# Designing a minibinder against DNA polymerase III subunit chi

Target, subunit chi from Pseudomonadota (possibly a single domain of it): MKSEINFYQVDETIIKSLAPLLLKILDEKKKVLVFCADSMQIREFDSALWSYGRNKFIPHATIFDREFELERQPVLLTDKEENLNKADYLVFLREPSEAFVSSFKRVFYFYEQGKFSTKIKPTNSYRKENGKWVKLGY

Starting minibinder, 63 residues: MSEVMKEFDELAENSKEFQEFFEEFREQFEDILELINSGDEEKIKEGEDLLLQMIKFFKFRNQ

This is the structural model for those sequences.
């Protein structure tokens, strides 16, 4: 299976682009794994997702949440290179192996201008310009 | 009755803030409760996870 790999250059914080993506994926009834750099980033994003938008419920768990069976979670925050929630889609914030990437149907990488730092090759690249995603060239 | 259903019932009965929150998210809560009342073990577990996550969301908003 060949993964669709989408790169997004954000113009604000990553969370402001990640949260709408997660809502869209949840509407599609798909699962996503968010591969964070470390435990500090897991906790940062966990808190940010609970406080994102007053009227936006983004159901999610972290690998530290003992009250949940991780396999059932539609959105899971992890720093382990392992598909713990049987997700269809990957968001990586930490460099993954090519083998890990290829095990997902769709893969997303978000970065700020000047902070591009992955060896993974995209199938599509986008940049936020004037509130819109503009597809970049080949 | 599950632990999360007890907490839900307690909040729904005793918290004006939670009652307003429930009305704001009524459709999501109704979908969650339908899962919990489905009679299907996997759907019940899914619904209880979502209900607990809704309660966590409520608590973050009202800190």
């Amino acid at each position: 299976m060949k993964s669709e790999i989408n790169f997004y250059q954000v113009d604000e914080t990553i969370i402001k682009s990640l949260a709408p993506l997660l809502l869209k994926i949840l509407d599609e009834k798909k699962k996503v794994l968010v591969f964070c750099a470390d435990s500090m980033q897991i906790r940062e994003f966990d808190s940010a997702l609970w406080s994102y938008g007053r009227n936006k419920f983004i159901p999610h768990a972290t690998i530290f949440d003992r009250e949940f069976e991780l396999e059932r979670q539609p959105v899971l925050l992890t720093d382990k290179e392992e598909n713990l929630n049987k997700a269809d889609y990957l968001v990586f914030l930490r460099e993954p192996s090519e083998a890990f990437v290829s095990s997902f149907k769709r893969v997303f990488y978000f970065y700020e201008q000047g902070k591009f730092s992955t060896k993974i090759k995209p199938t599509n690249s986008y940049r936020k310009e004037n509130g819109k995603w503009v597809k970049l060239g080949y | 009755m599950s632990e999360v259903m007890k907490e839900f019932d307690e909040l729904a009965e005793n918290s004006k803030e939670f009652q307003e929150f429930f009305e704001e998210f009524r459709e999501q809560f109704e979908d969650i409760l339908e899962l919990i009342n489905s009679g299907d073990e996997e759907k019940i577990k899914e619904g209880e996870d979502l209900l607990l996550q809704m309660i966590k969301f409520f608590k973050f908003r009202n800190q």

The site on the target combined a hydrophobic patch (W50, F57, P59 and F68) with a polar rim that included S47, N55, the acidic D65 and E67, and the basic R72. Most of these residues lay in loops, while S47, W50 and R72 were on helices. The binder made most of its contacts through helix 3, with F25 of helix 2 resting against target N55.

All structures here were computed, and each mutation's effect was inferred from the predicted interface rather than measured. Every trial was built on, and compared with, the best design so far, called the reference.

## Helix 3 and the surface around target W50 and F68

Trial 1 changed K to L at position 56, and predicted binding was reduced. Binder K56 had packed against target W50 while forming salt bridges with target D65 and E67. Leucine kept the packing but had no charge to offer, which suggested that the salt bridges were useful in this starting interface.

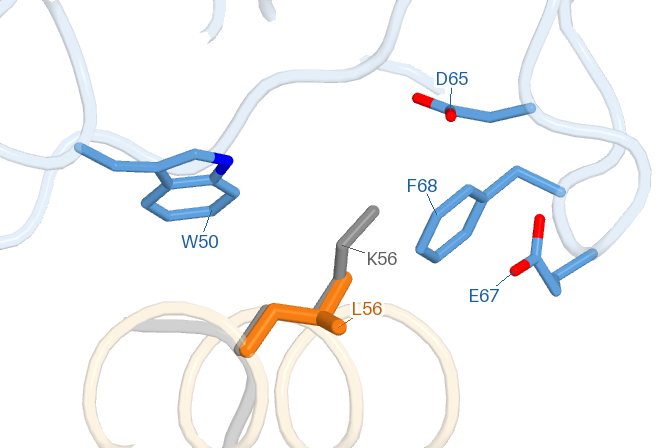
K to L at binder position 56 near target W50, D65, E67 and F68, with the old side chain gray, the new one orange and target residues blue. These views use one predicted model apiece and draw its polar contacts as dashes; the text goes by what most predictions agree on, which may be fewer bonds.

Trial 2 paired L to K at position 52 with F to K at position 57. Predicted binding improved, and this design became the reference. Binder L52 had lain against target E67 and F68; the lysine stayed on F68 and hydrogen-bonded to the E67 backbone. At binder position 57, lysine retained the phenylalanine's packing on target W50, K56 and F57 and added hydrogen bonds to the backbone of target W50, Y52, G53 and K56.

Lysine can lay its carbon chain on a ring while its amine reaches backbone carbonyls, a plausible advantage at both positions. Binder F25 and L50 also gained packing on target F57. Neither mutation could be credited alone.

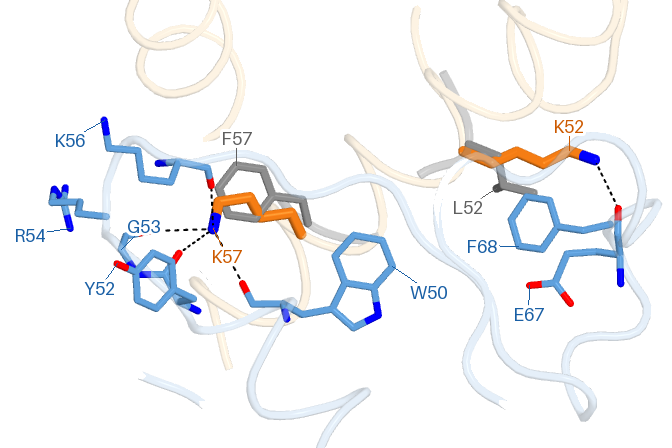
L to K at binder position 52 and F to K at 57, with target W50, Y52, G53, K56, E67 and F68.

Trial 3, L to E at position 50 with K to Y at position 57, ranked far lower. Binder L50 had covered target F57 and P59, whereas glutamate found no stable partner. The tyrosine packed on target W50 and F57, but traded the lysine's backbone hydrogen bonds for a bond to the backbone of target R54. Lost hydrophobic cover, lost hydrogen bonds or both could have been responsible.

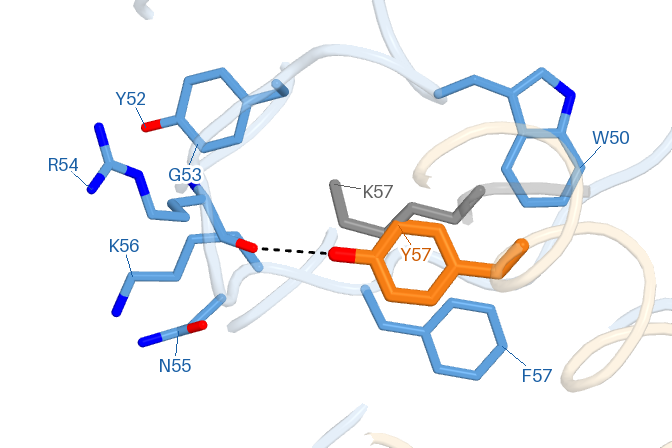
K to Y at binder position 57, with target W50, Y52, G53, R54, K56 and F57.

In trial 4, K to R at position 56 left predicted binding essentially unchanged. Arginine preserved the packing on target W50 and the salt bridges to target D65 and E67, and also touched target F68. Either long, positive side chain seemed able to do this job, and the reference kept its lysine.

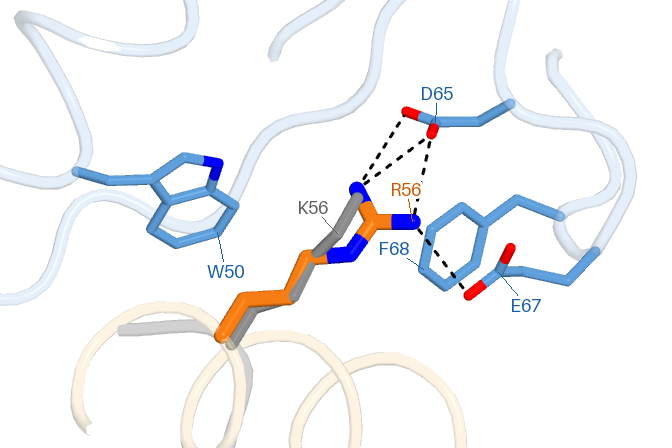
K to R at binder position 56, with target W50, D65, E67 and F68.

Trial 5 introduced K to R at position 52 and M to R at position 54, and predicted binding fell sharply. In the reference, binder K52 had engaged target E67 and F68, and binder M54 had packed on target F57. The variant could not be placed reliably, so its contacts were unknown. Putting a charge where methionine had met an aromatic ring was one possible cause.

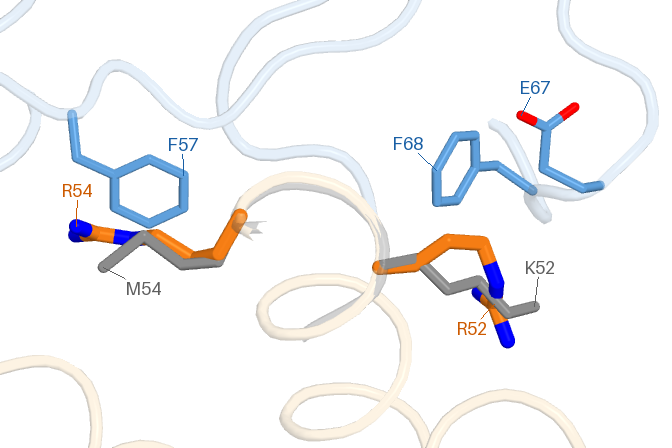
K to R at binder position 52 and M to R at 54, overlaid on the earlier design's pose, with target F57, E67 and F68.

## The hydrophobic patch and its border

Trial 6 combined Q to L at position 53 with R to L at position 61. It ranked higher, and both mutations were carried forward. Binder Q53 had sat among target W50, F57, P59 and F68, hydrogen-bonding to target Q73 and the H60 backbone. Leucine gave up those bonds but kept the packing, and probably suited such nonpolar surroundings better.

Binder R61 had bonded to the backbone of target R54, at the price of bringing like charges together. L61 removed that possible repulsion and only grazed target W50 and S51, so either mutation might have supplied the gain. Elsewhere, binder Q28 gained a hydrogen bond to the target N55 backbone, binder D49 lost touch with target F68 and Q73, and binder K56 picked up target F68 while losing its salt bridge to target E67.

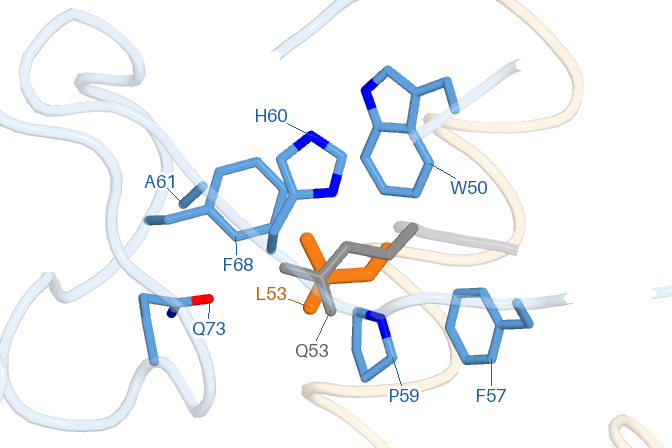
Q to L at binder position 53, with target W50, F57, P59, H60, F68 and Q73.

Trial 7 changed F to H at position 60, with no clear effect on predicted binding. Both rings packed against target S47 and W50, and histidine added a hydrogen bond to the serine. That bond brought no evident net benefit, and the binder kept F60.

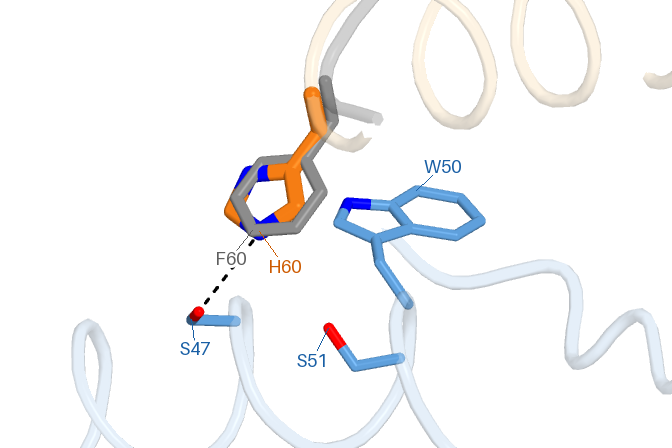
F to H at binder position 60, with target S47, W50 and S51.

With L to W at position 50, trial 8 ranked far below the reference. Binder L50 had packed on target P59, and tryptophan reached target F57 as well. These contacts did not explain the drop, although the large, rigid ring may have been hard to accommodate.

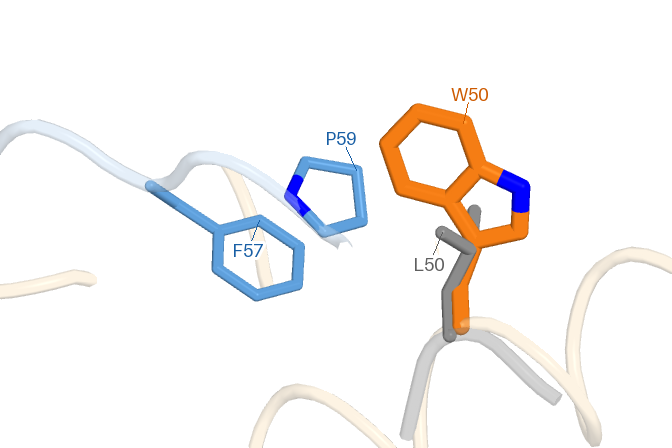
L to W at binder position 50, with target F57 and P59.

## The target loop from N55 to F57

Trial 9 made two mutations in helix 2, F to M at position 25 and Q to P at position 28, and ranked about level with the reference. Methionine kept the phenylalanine's contacts with target N55 and K56 and extended to target F57. Proline replaced the glutamine's hydrogen bond to the target N55 backbone with packing on target F57. The exchange appeared neutral overall and was not retained.

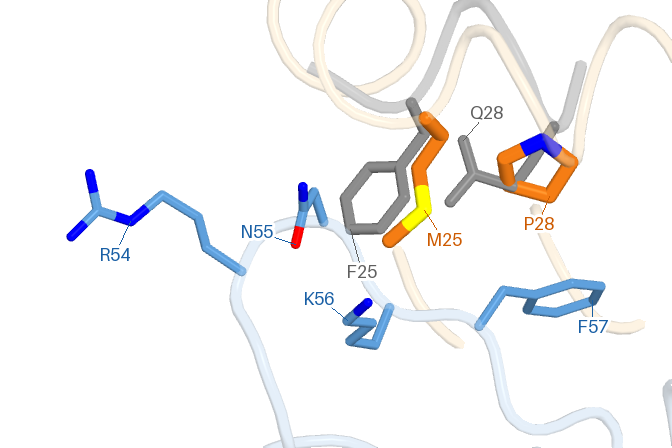
F to M at binder position 25 and Q to P at 28, with target R54, N55, K56 and F57.

In trial 10, K to Q at position 56 and K to E at position 57 greatly reduced predicted binding. No trustworthy pose emerged. Binder K56 had paired with target D65, and binder K57 had hydrogen-bonded to the backbone of target W50 and K56. Glutamine cannot form a salt bridge and glutamate cannot donate to carbonyls, so the pair may have removed support on both sides of target W50.

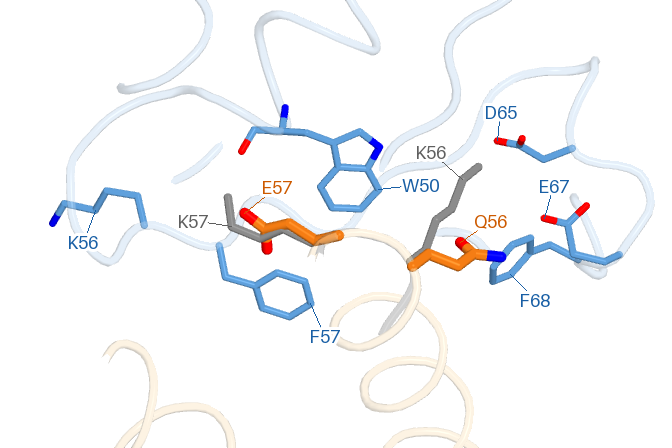
K to Q at binder position 56 and K to E at 57, overlaid on the earlier design's pose, with target W50, K56, F57, D65 and E67.

Trial 11 changed F to M at position 25 alone, and predicted binding stayed about the same. The side chain remained on target N55 but exchanged target K56 for target F57. An aromatic ring did not seem necessary here, though the reference kept F25.

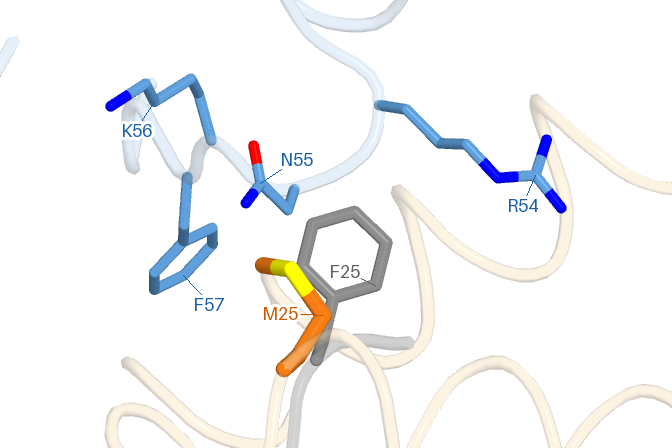
F to M at binder position 25, with target R54, N55, K56 and F57.

## Both sides of the aromatic patch

Trial 12, K to L at position 52 with L to F at position 53, ranked lower. Binder K52 had packed on target F68, and leucine touched target E67 too. Phenylalanine kept the partners of binder L53 and added target H60 and A61, while binder Q28 lost its hydrogen bond to target N55. Broader contact thus did not improve the prediction. Crowding at position 53 or the missing charge at 52 might have been the reason.

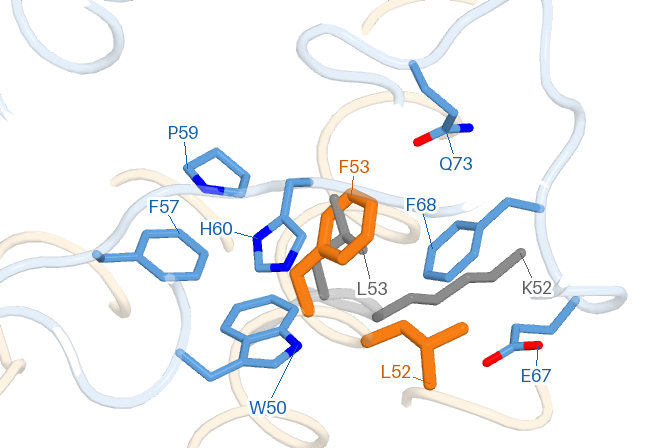
K to L at binder position 52 and L to F at 53, with target W50, F57, P59, H60, E67 and F68.

Trial 13 returned to K to L at position 56, and this time predicted binding was about unchanged. Leucine kept the packing on target W50 and F68 but lost the salt bridge to target D65. Unlike in trial 1, the lysine had no bridge to target E67 to lose, which may explain the milder result. The same mutation could therefore matter differently in a different background. The lysine stayed in the reference.

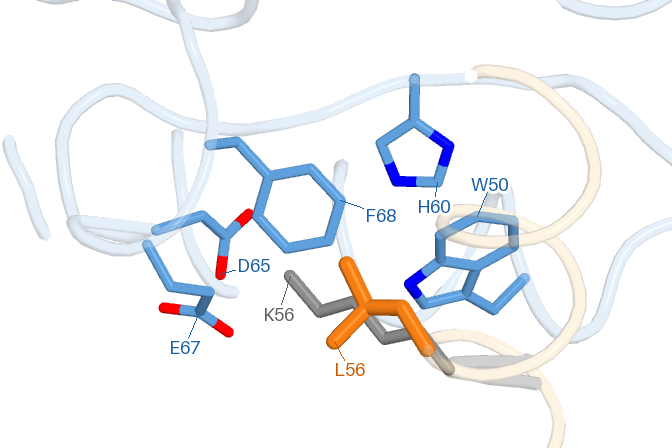
K to L at binder position 56, with target W50, H60, D65, E67 and F68.

For trial 14, F to Y at position 25 and Q to G at position 28 made little difference to the ranking, and neither was kept. Tyrosine packed on target N55 and K56 as phenylalanine had, while glycine made no lasting contact. As in trial 9, the hydrogen bond from binder Q28 looked dispensable.

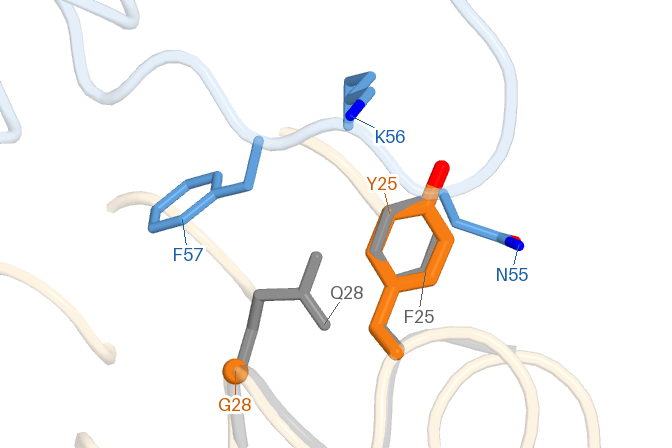
F to Y at binder position 25 and Q to G at 28, with target N55, K56 and F57.

Trial 15 brought K to R at position 57 together with F to W at position 60, and predicted binding dropped steeply. Arginine retained the backbone hydrogen bonds to target W50 and K56 and added packing on target F57. Tryptophan kept target S47 and W50 and reached target S51. Binder F25 lost contact with target K56, but the contacts offered little explanation for so large a fall.

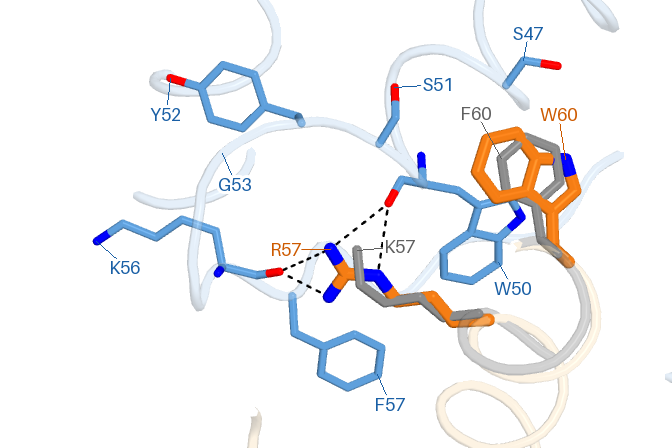
K to R at binder position 57 and F to W at 60, with target S47, W50, S51, K56 and F57.

Trial 16 combined K to R at position 57 with F to Y at position 60, and also ranked far lower. Arginine added a hydrogen bond to the target Y52 backbone, tyrosine added one to target S47, and binder F25 again left target K56. The shared arginine was a natural suspect, since its broad tip might fit less well than lysine's amine. However, both trials also enlarged residue 60, so the cause remained open.

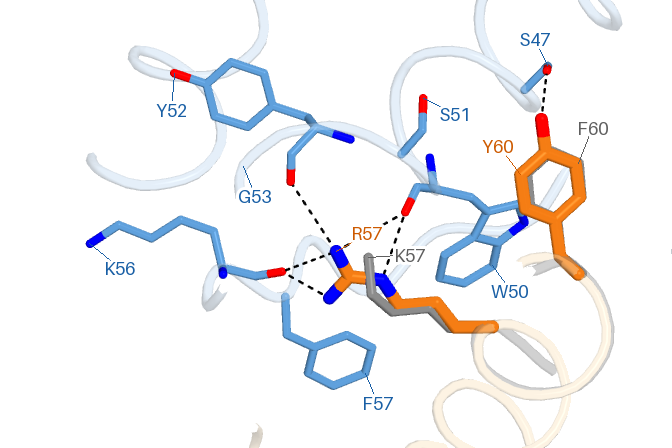
K to R at binder position 57 and F to Y at 60, with target S47, W50, Y52 and K56.

## The outer edges at target N55 and R72

In trial 17, E to D at position 24 and F to W at position 25 gave a large reduction in predicted binding. Binder E24 had only brushed target N55, and the shorter aspartate made no consistent contact. Tryptophan spread beyond target N55 and K56 to R54 and F57, while binder Q28 lost its hydrogen bond. Since methionine and tyrosine had been tolerated, tryptophan may have been too bulky, though aspartate could also have weakened helix 2.

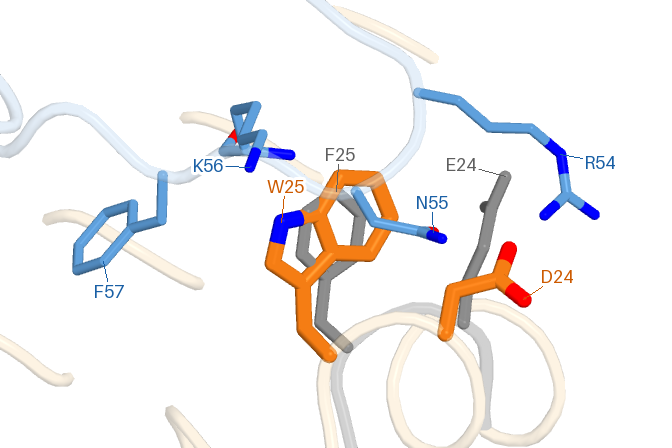
E to D at binder position 24 and F to W at 25, with target R54, N55, K56 and F57.

Trial 18 changed D to V at position 49. Predicted binding improved, making this the new reference. Binder D49 had formed a salt bridge with target R72, whereas valine packed against that arginine. Binder E42 took over the salt bridge, and binder L53 gained contact with target H60. The mutation seemed to add nonpolar packing while leaving the arginine with a charged partner.

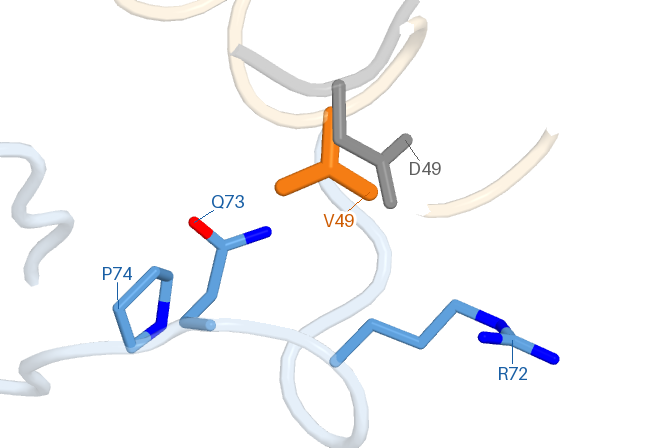
D to V at binder position 49, with target R72, Q73 and P74.

## What this target wants from a binder

The best design overall came from trial 18: MSEVMKEFDELAENSKEFQEFFEEFREQFEDILELINSGDEEKIKEGEVLLKLMIKKFKFLNQ

It carried D to V at position 49, L to K at 52, Q to L at 53, F to K at 57 and R to L at 61. It ranked far above the start, and its interface was predicted with confidence.

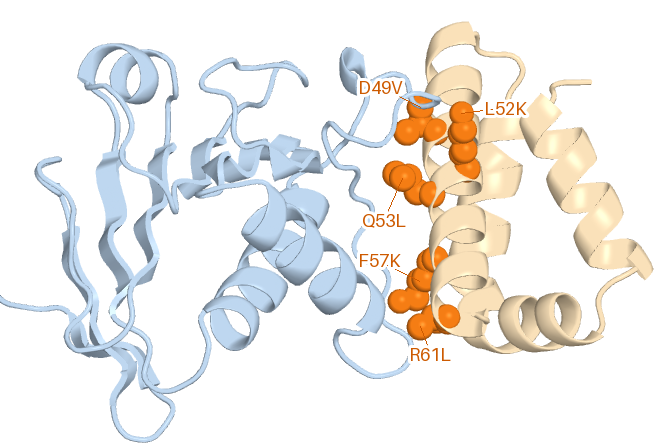
The final complex, with the target pale blue, the binder pale orange and side chains that differ from the start as orange spheres.

The predictions favored a helix presenting medium-sized hydrophobic residues to the target's central patch: binder L53 among target W50, F57, P59 and F68, binder L50 on target P59, and binder M54 on target F57. Around these they favored lysines that combined packing with polar bonds, with binder K52 reaching the target E67 backbone and binder K57 the backbone of target W50 and K56. Binder position 56 accepted lysine or arginine, and leucine only in the later background. Near target R72, the preferred arrangement was valine at binder position 49 with binder E42 supplying the charge.

The edges were more permissive in the predictions. Binder position 60 took phenylalanine or histidine, position 25 took phenylalanine, methionine or tyrosine, and position 28 needed no hydrogen bond. Leucine at binder position 61 avoided a like charge beside target R54.

The predictions argued against tryptophan at binder position 50. On the weaker evidence of paired mutations, they also disfavored charges at binder positions 50 and 54, larger rings at 53 and 60, tryptophan at 25, and tyrosine, glutamate or arginine in place of binder K57. Throughout, they favored side chains of suitable size and chemistry over those that simply touched more of the target.